User: The target is a DUF2555 domain-containing protein from Synechococcus, possibly just one domain of it. What site does this 81-residue minibinder face?

Target sequence: MSEPVAISESILAAHTEDSVAALAQRLDADDYANPFDSLNDWHLMRALAIHRPDLVRPYVHLVDQEPFDEE

Starting binder: SNNNLLNNPAARRERRFQVAELEVLKKAVRKIVNGEMPVSDSDIERFIDILEDLASRAEEYGMHKVVRKAEELIEMLKKKL

Co-folded model of the target and the binder:
């Protein structure tokens, strides 16, 4: 049985400042032809915010937003 | 009414993630409904599952605005089936 955490860590470890900036640019542009691609990029950014916070600090607002008080 | 779920830092971060996740899903659903993206019925069912999961997690954290919006998005998608 493959180790999901080990695969996850390898994927996350491969990211650099340049690849994270490209990820953030795709999320900001929101010019996806496939709605699952936007969701996949969002989840990747969220995982990076948890495991590589130094890399994603300039972009953390894409995955971390204050709750609303409104109903 | 479980104060432990509301009072710890991990729970607060999860609630912030849920707000951001909802925003991404709102944009995607709008594009699907407006015909800006070709999607299959199977794709729509997958999105409904994703929204149901968000609604369930949001209900656990007392995020009733997130739950209501996720349920609205689910109903919009069901009309496309």

Expert: The target's site includes helical residues Pro35, Phe36, Leu39 and Trp42, and an acidic loop from Asp64 to Glu70 that also carries Phe68. All structures and binding effects here are computed predictions, not experimental measurements.

User: What happens when binder phenylalanine 47 changes to leucine?

Expert: Predicted binding is improved, making this the best design so far, on which the next round builds. Leu47, in helix 2, rests against target Pro35 and Phe36 as the ring did. The smaller side chain may fit better, though the contacts show no gain: binder Ile32 eases away from target Pro35, and binder Ile50 from target Leu39.

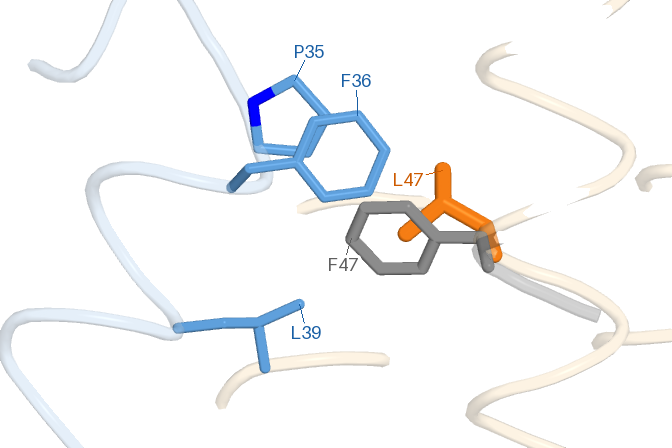
Phenylalanine 47 to leucine, with the old side chain gray, the new one orange, and target Pro35, Phe36 and Leu39 blue. Here and below, any dashes link polar atoms that lie close in one sampled model; the discussion ignores those that don't recur across predictions.

User: What about arginine 16 to glutamate, glutamate 21 to histidine and isoleucine 32 to threonine?

Expert: These helix 1 substitutions are predicted to diminish binding greatly and are dropped. Arg16 forms a salt bridge with target Asp64 and a backbone hydrogen bond with target Gln65. Glutamate loses both, plausibly repelled by the acidic loop. His21 still meets target Trp42, while Thr32 loses a faint contact with target Pro35.

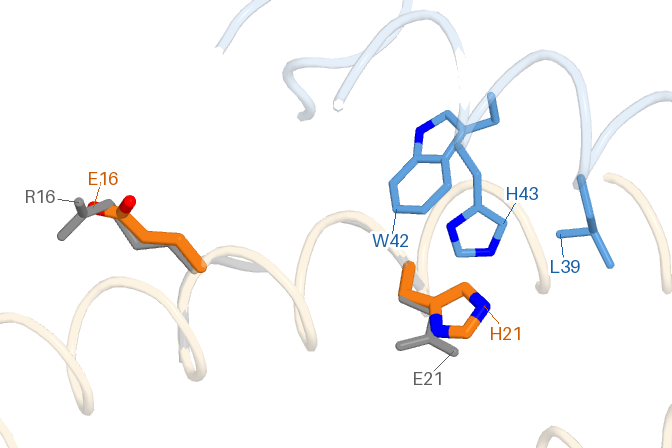
Arginine 16 to glutamate and glutamate 21 to histidine near target Leu39, Trp42 and His43, with the old binder overlaid on the new pose.

User: And valine 24 to phenylalanine, lysine 27 to arginine, leucine 47 to methionine and lysine 65 to arginine?

Expert: Predicted binding is reduced, so the set is discarded. Phe24 reaches the same target residues as valine despite its bulk, and Arg27 still only grazes target Asp30. Met47 loses target Phe36, and Arg65 loses a salt bridge to target Asp69; either loss could contribute.

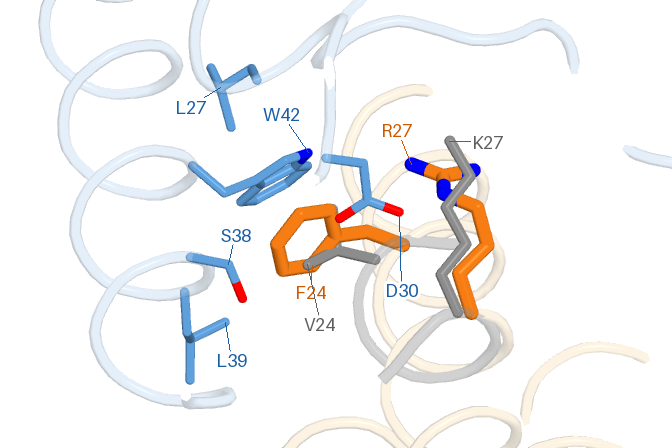
Valine 24 to phenylalanine and lysine 27 to arginine, with target Asp30, Ser38, Leu39 and Trp42.

User: How do alanine 20 to serine, lysine 27 to arginine and lysine 65 to threonine fare?

Expert: They are predicted to boost binding, and all carry forward. Ser20 keeps alanine's packing while adding hydrogen bonds to target Trp42 and the backbone of target Leu62 and Val63. Arg27 now forms a salt bridge with target Asp30. In helix 3, Thr65 trades the bridge to target Asp69 for hydrogen bonds with target Glu70. These polar pairings probably help, but their shares cannot be separated.

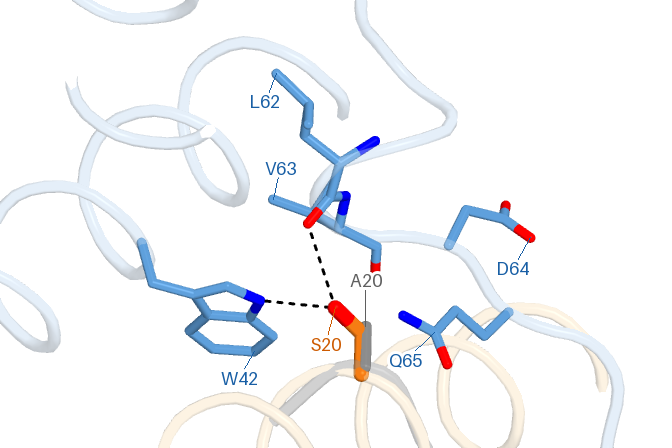
Alanine 20 to serine among target Trp42, Leu62, Val63 and Gln65.

User: What follows from glutamate 21 to glycine, isoleucine 32 to serine and methionine 37 to leucine?

Expert: This round reduces predicted binding and is set aside. Gly21 has no side chain to lay against target Trp42, Ser32 leaves target Pro35, and Leu37, in a loop, loses target Asn34. The binder shifts, gaining salt bridges to target Glu70 but breaking those to target Arg46 and Asp64. Glycine may also loosen helix 1.

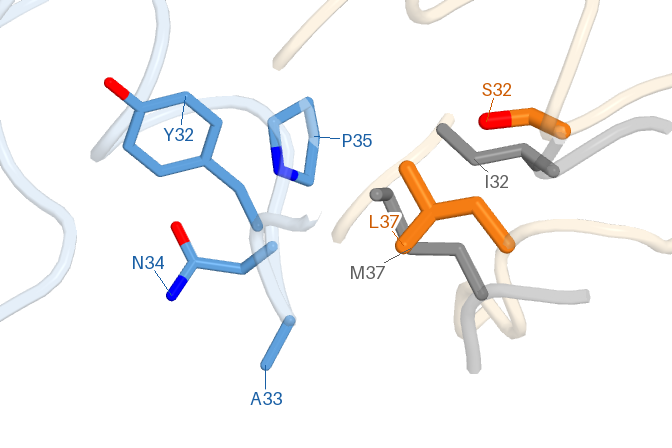
Methionine 37 to leucine and isoleucine 32 to serine beside target Ala33, Asn34 and Pro35.

User: And alanine 28 to leucine alone?

Expert: Predicted binding is essentially unchanged, so alanine stays. Leucine extends from target Pro35 to Ser38 and Leu39, but binder Val24 loses its contact with that serine. The extra bulk seems to redistribute packing along helix 1.

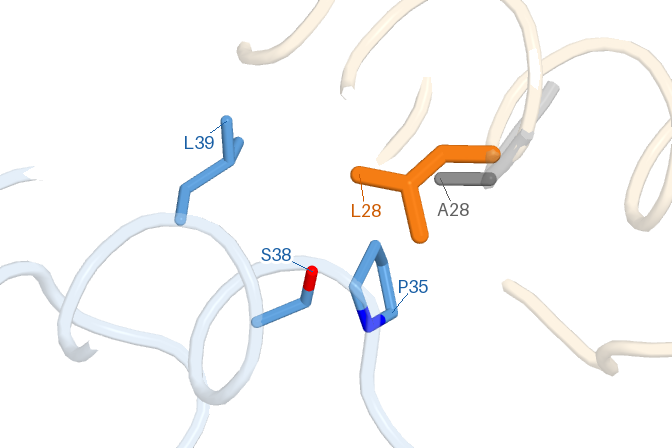
Alanine 28 to leucine with target Pro35, Ser38 and Leu39.

User: What about phenylalanine 17 to leucine, histidine 64 to asparagine and lysine 69 to leucine?

Expert: Predicted binding is sharply reduced, and none is kept. Binder Phe17 spans target Trp42, Arg46, Ile50 and Val63, whereas leucine misses the last two, suggesting that this patch needs the ring's reach. In helix 3, Asn64 loses a light touch on target Glu70, and Leu69 only skims target Phe68.

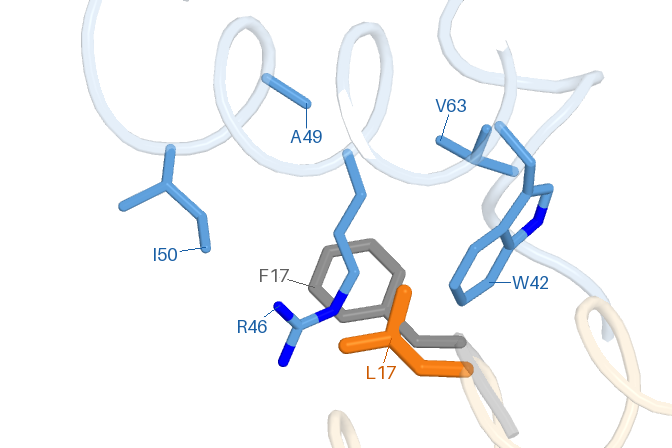
Phenylalanine 17 to leucine with target Trp42, Arg46, Ile50 and Val63.

User: How about serine 20 to proline, lysine 31 to glutamate and arginine 46 to methionine?

Expert: The combination is predicted to diminish binding severely and is rejected. The binder cannot be placed reliably, so its new contacts are unknown. Proline lacks serine's hydroxyl and may distort helix 1, while Glu31 could repel lysine's former partner, target Asp30. Methionine's side chain cannot replace arginine's hydrogen bond to target Ser2.

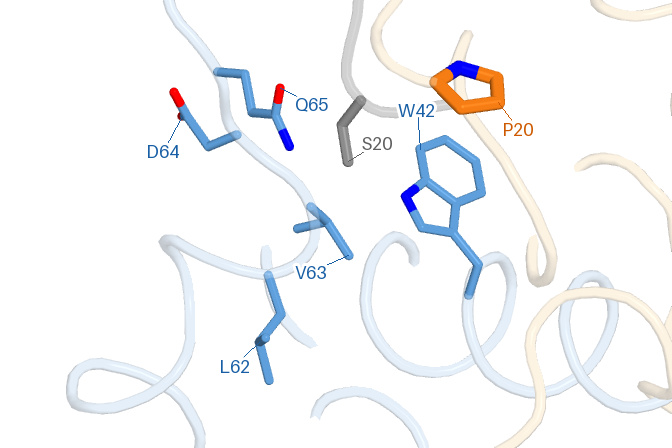
Serine 20 to proline, overlaid on the earlier design's pose, near target Trp42, Leu62 and Val63.

User: And arginine 27 to phenylalanine, isoleucine 32 to phenylalanine, methionine 37 to isoleucine and leucine 47 to phenylalanine?

Expert: Predicted binding is greatly reduced, so the best design so far stands. Phe32 settles against target Pro35, but Phe27 gives up the salt bridge to target Asp30, and Ile37 loses target Ala33 and Asn34. Phe47 keeps leucine's partners while undoing an earlier favorable substitution.

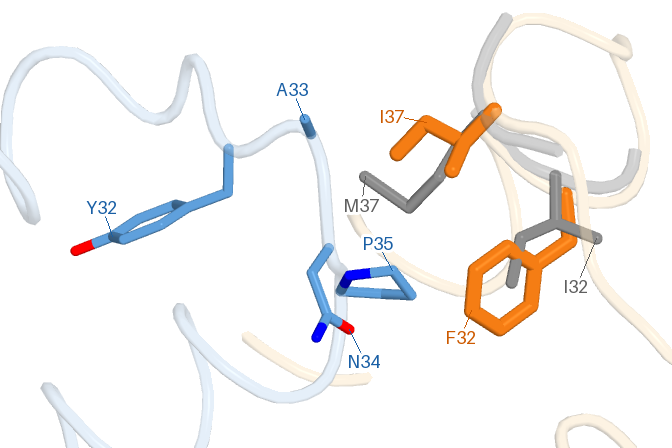
Methionine 37 to isoleucine and isoleucine 32 to phenylalanine beside target Ala33, Asn34 and Pro35.

User: What comes of arginine 30 to glutamate, glutamate 45 to arginine, methionine 63 to alanine and threonine 65 to serine?

Expert: Predicted binding stays about level, and the set is not adopted. Binder positions 30 and 45 make no lasting target contact either way. Ala63 loses target Pro67, and Ser65 loses target Phe68 and Glu70. Those contacts may be dispensable, or offset by gains such as binder Arg13 pairing with target Asp64.

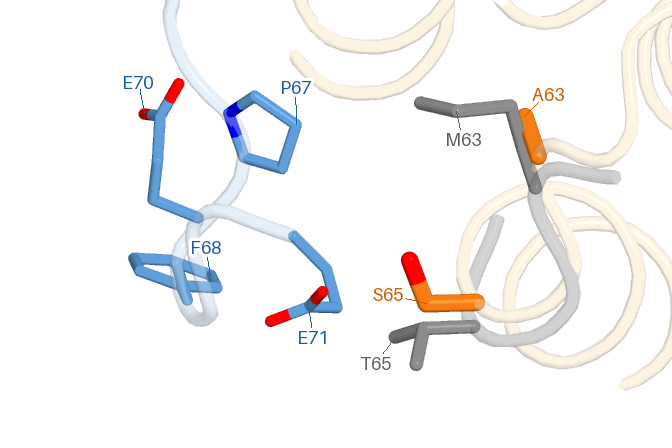
Threonine 65 to serine and methionine 63 to alanine near target Pro67, Phe68 and Glu70.

User: And glutamate 21 to lysine, glutamate 23 to lysine, valine 39 to isoleucine and histidine 64 to leucine?

Expert: This round leaves predicted binding much the same and is not kept. Lys21 adds a salt bridge to target Glu3, Lys23 moves from target Gln65 to Phe68, Ile39 stays on target Pro35, and Leu64's backbone hydrogen-bonds to target Glu70. Binder Ser20 loses its bond to target Leu62, so gains and losses may cancel.

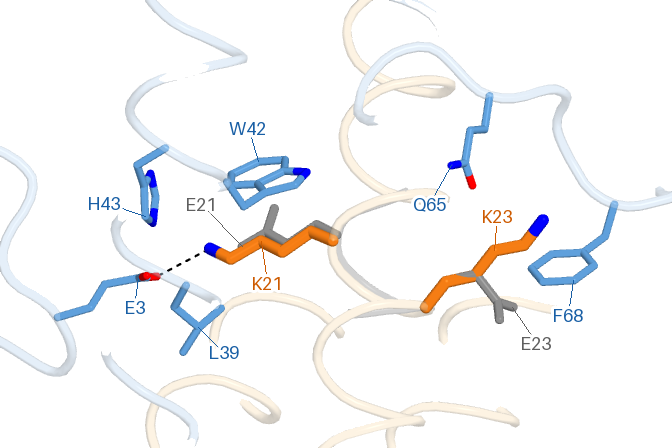
Glutamates 21 and 23 to lysine with target Glu3, Trp42, Gln65 and Phe68.

User: What about leucine 25 to alanine, lysine 31 to arginine and aspartate 43 to leucine?

Expert: They are predicted to diminish binding strongly and are dropped. Ala25 hardly reaches target Leu39, and Arg31 leaves target Asp30 for the backbone of target Tyr32. Leu43 stays on target Phe36, while binder Leu47 loses target Pro35. Thinner hydrophobic packing is one plausible cause.

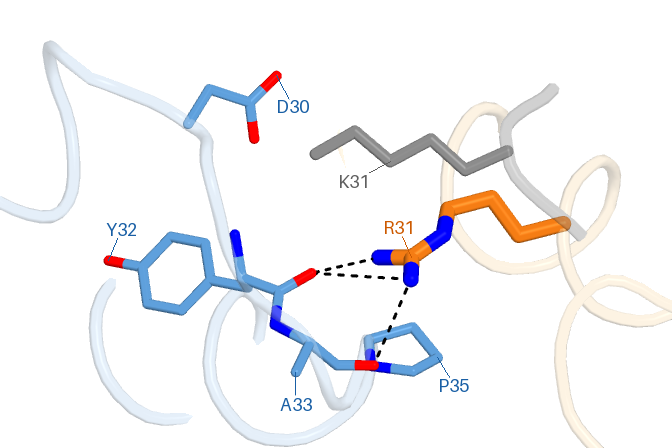
Lysine 31 to arginine near target Asp30 and Tyr32.

User: How do asparagine 3 to glutamate, valine 19 to threonine, leucine 22 to phenylalanine and lysine 78 to glutamate fare?

Expert: Predicted binding is improved, and all four enter the best design so far. In helix 1, Thr19 keeps target Gln65 and Phe68 and adds Pro67. Phe22 meets target Phe68 as leucine did, perhaps with better ring-to-ring packing. Glu3 and Glu78 have no stable target partners, though no substitution is isolated here.

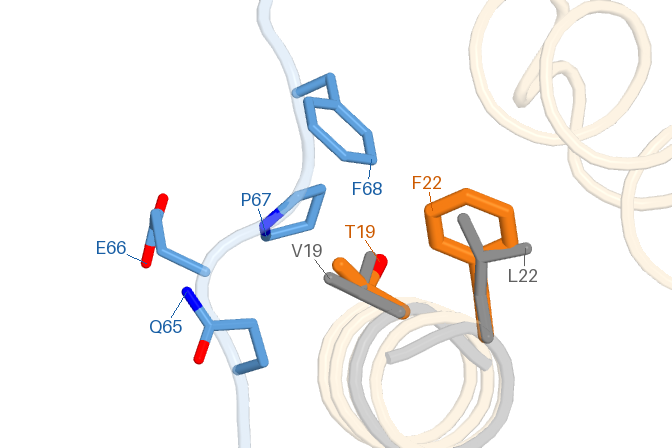
Valine 19 to threonine and leucine 22 to phenylalanine with target Gln65, Pro67 and Phe68.

User: And binder arginine 46 to alanine by itself?

Expert: Predicted binding is effectively unchanged, and arginine remains. Alanine still touches target Phe36 from helix 2 but loses the hydrogen bond to the backbone of target Ser2, which therefore seems to contribute little.

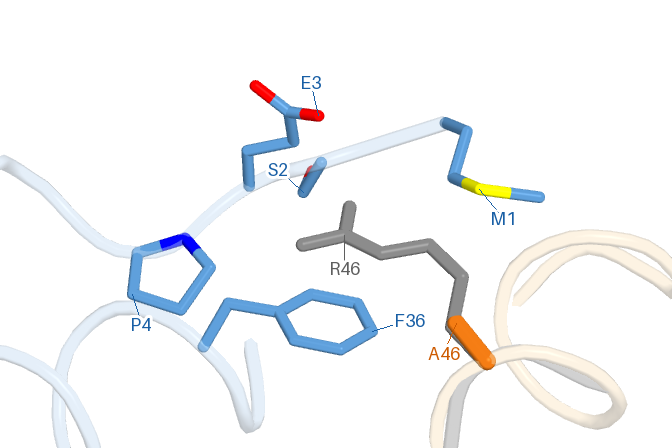
Arginine 46 to alanine near target Ser2 and Phe36.

User: What about lysine 31 to glutamine, glycine 62 to phenylalanine and lysine 69 to isoleucine?

Expert: There is little change in predicted binding, and nothing carries forward. Gln31 loses the salt bridge and hydrogen bond to target Asp30, Ile69 leaves target Phe68, and Phe62, like glycine, only brushes target Glu70. Neither lysine appears essential.

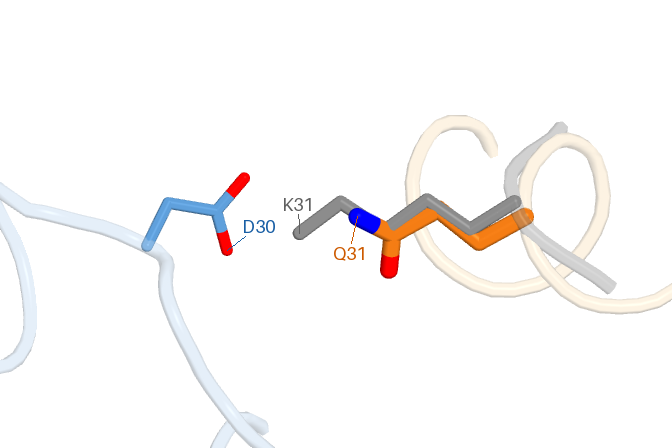
Lysine 31 to glutamine beside target Asp30.

User: And phenylalanine 17 to tryptophan, glutamate 23 to asparagine, valine 66 to tryptophan and lysine 69 to phenylalanine?

Expert: These are predicted to diminish binding and are discarded. Trp17 gains a hydrogen bond to target Asp64 but loses target Trp42 and Val63, so the larger ring may fit less well. Asn23 hydrogen-bonds to target Gln65. Trp66 stays against target Phe68, which Phe69 no longer reaches.

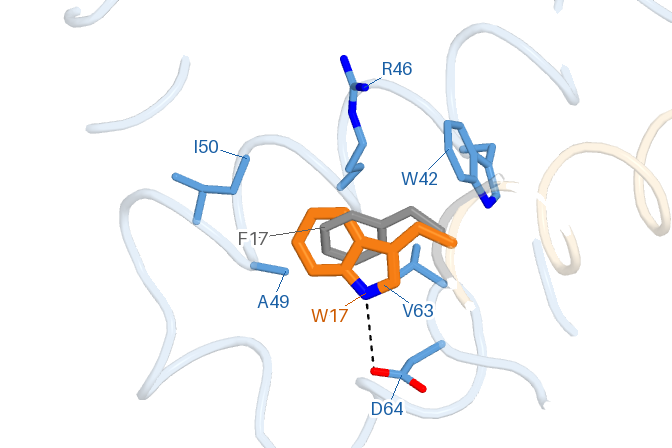
Phenylalanine 17 to tryptophan with target Trp42, Ile50, Val63 and Asp64.

User: Which design is best overall?

Expert: The one from the round that introduces Thr19 and Phe22. It also carries Glu3, Ser20, Arg27, Leu47, Thr65 and Glu78. Its predicted binding is greatly improved over the start, and its interface is modelled with confidence.

Final binder: SNENLLNNPAARRERRFQTSEFEVLKRAVRKIVNGEMPVSDSDIERLIDILEDLASRAEEYGMHTVVRKAEELIEMLEKKL

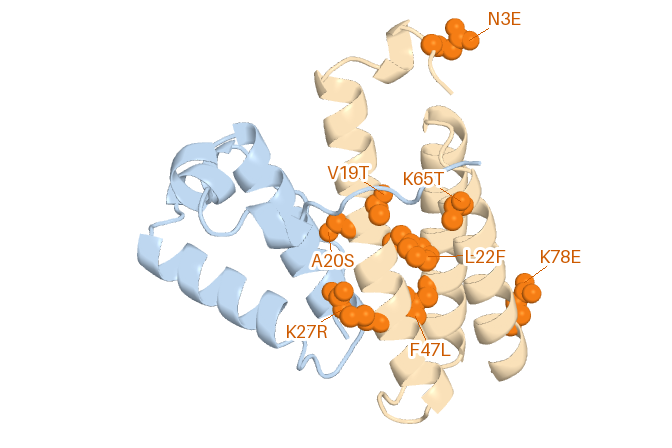
The final complex, with the target pale blue, the binder pale orange and side chains that differ from the start as orange spheres.

User: So what does this target want from a binder?

Expert: The predictions favor an interface carried largely by helix 1, though most evidence comes from grouped substitutions. That means positive Arg16 facing target Asp64, a phenyl ring at 17 spanning target Trp42, Ile50 and Val63, and a small hydrogen-bonding serine at 20. Thr19 and Phe22 suit the target loop around Phe68, and Arg27 complements target Asp30.

They also favor moderately sized hydrophobic side chains at binder Val24, Leu25, Met37 and Leu47, covering target Pro35, Phe36 and Leu39. Only leucine at 47 shows a predicted gain on its own. Binder positions 28 and 46 appear more tolerant.

The predictions argue against acidic residues facing the target's aspartates, proline or glycine within helix 1, and trimming Phe17 or Leu25. Extra bulk or extra contacts alone do not reliably improve predicted binding.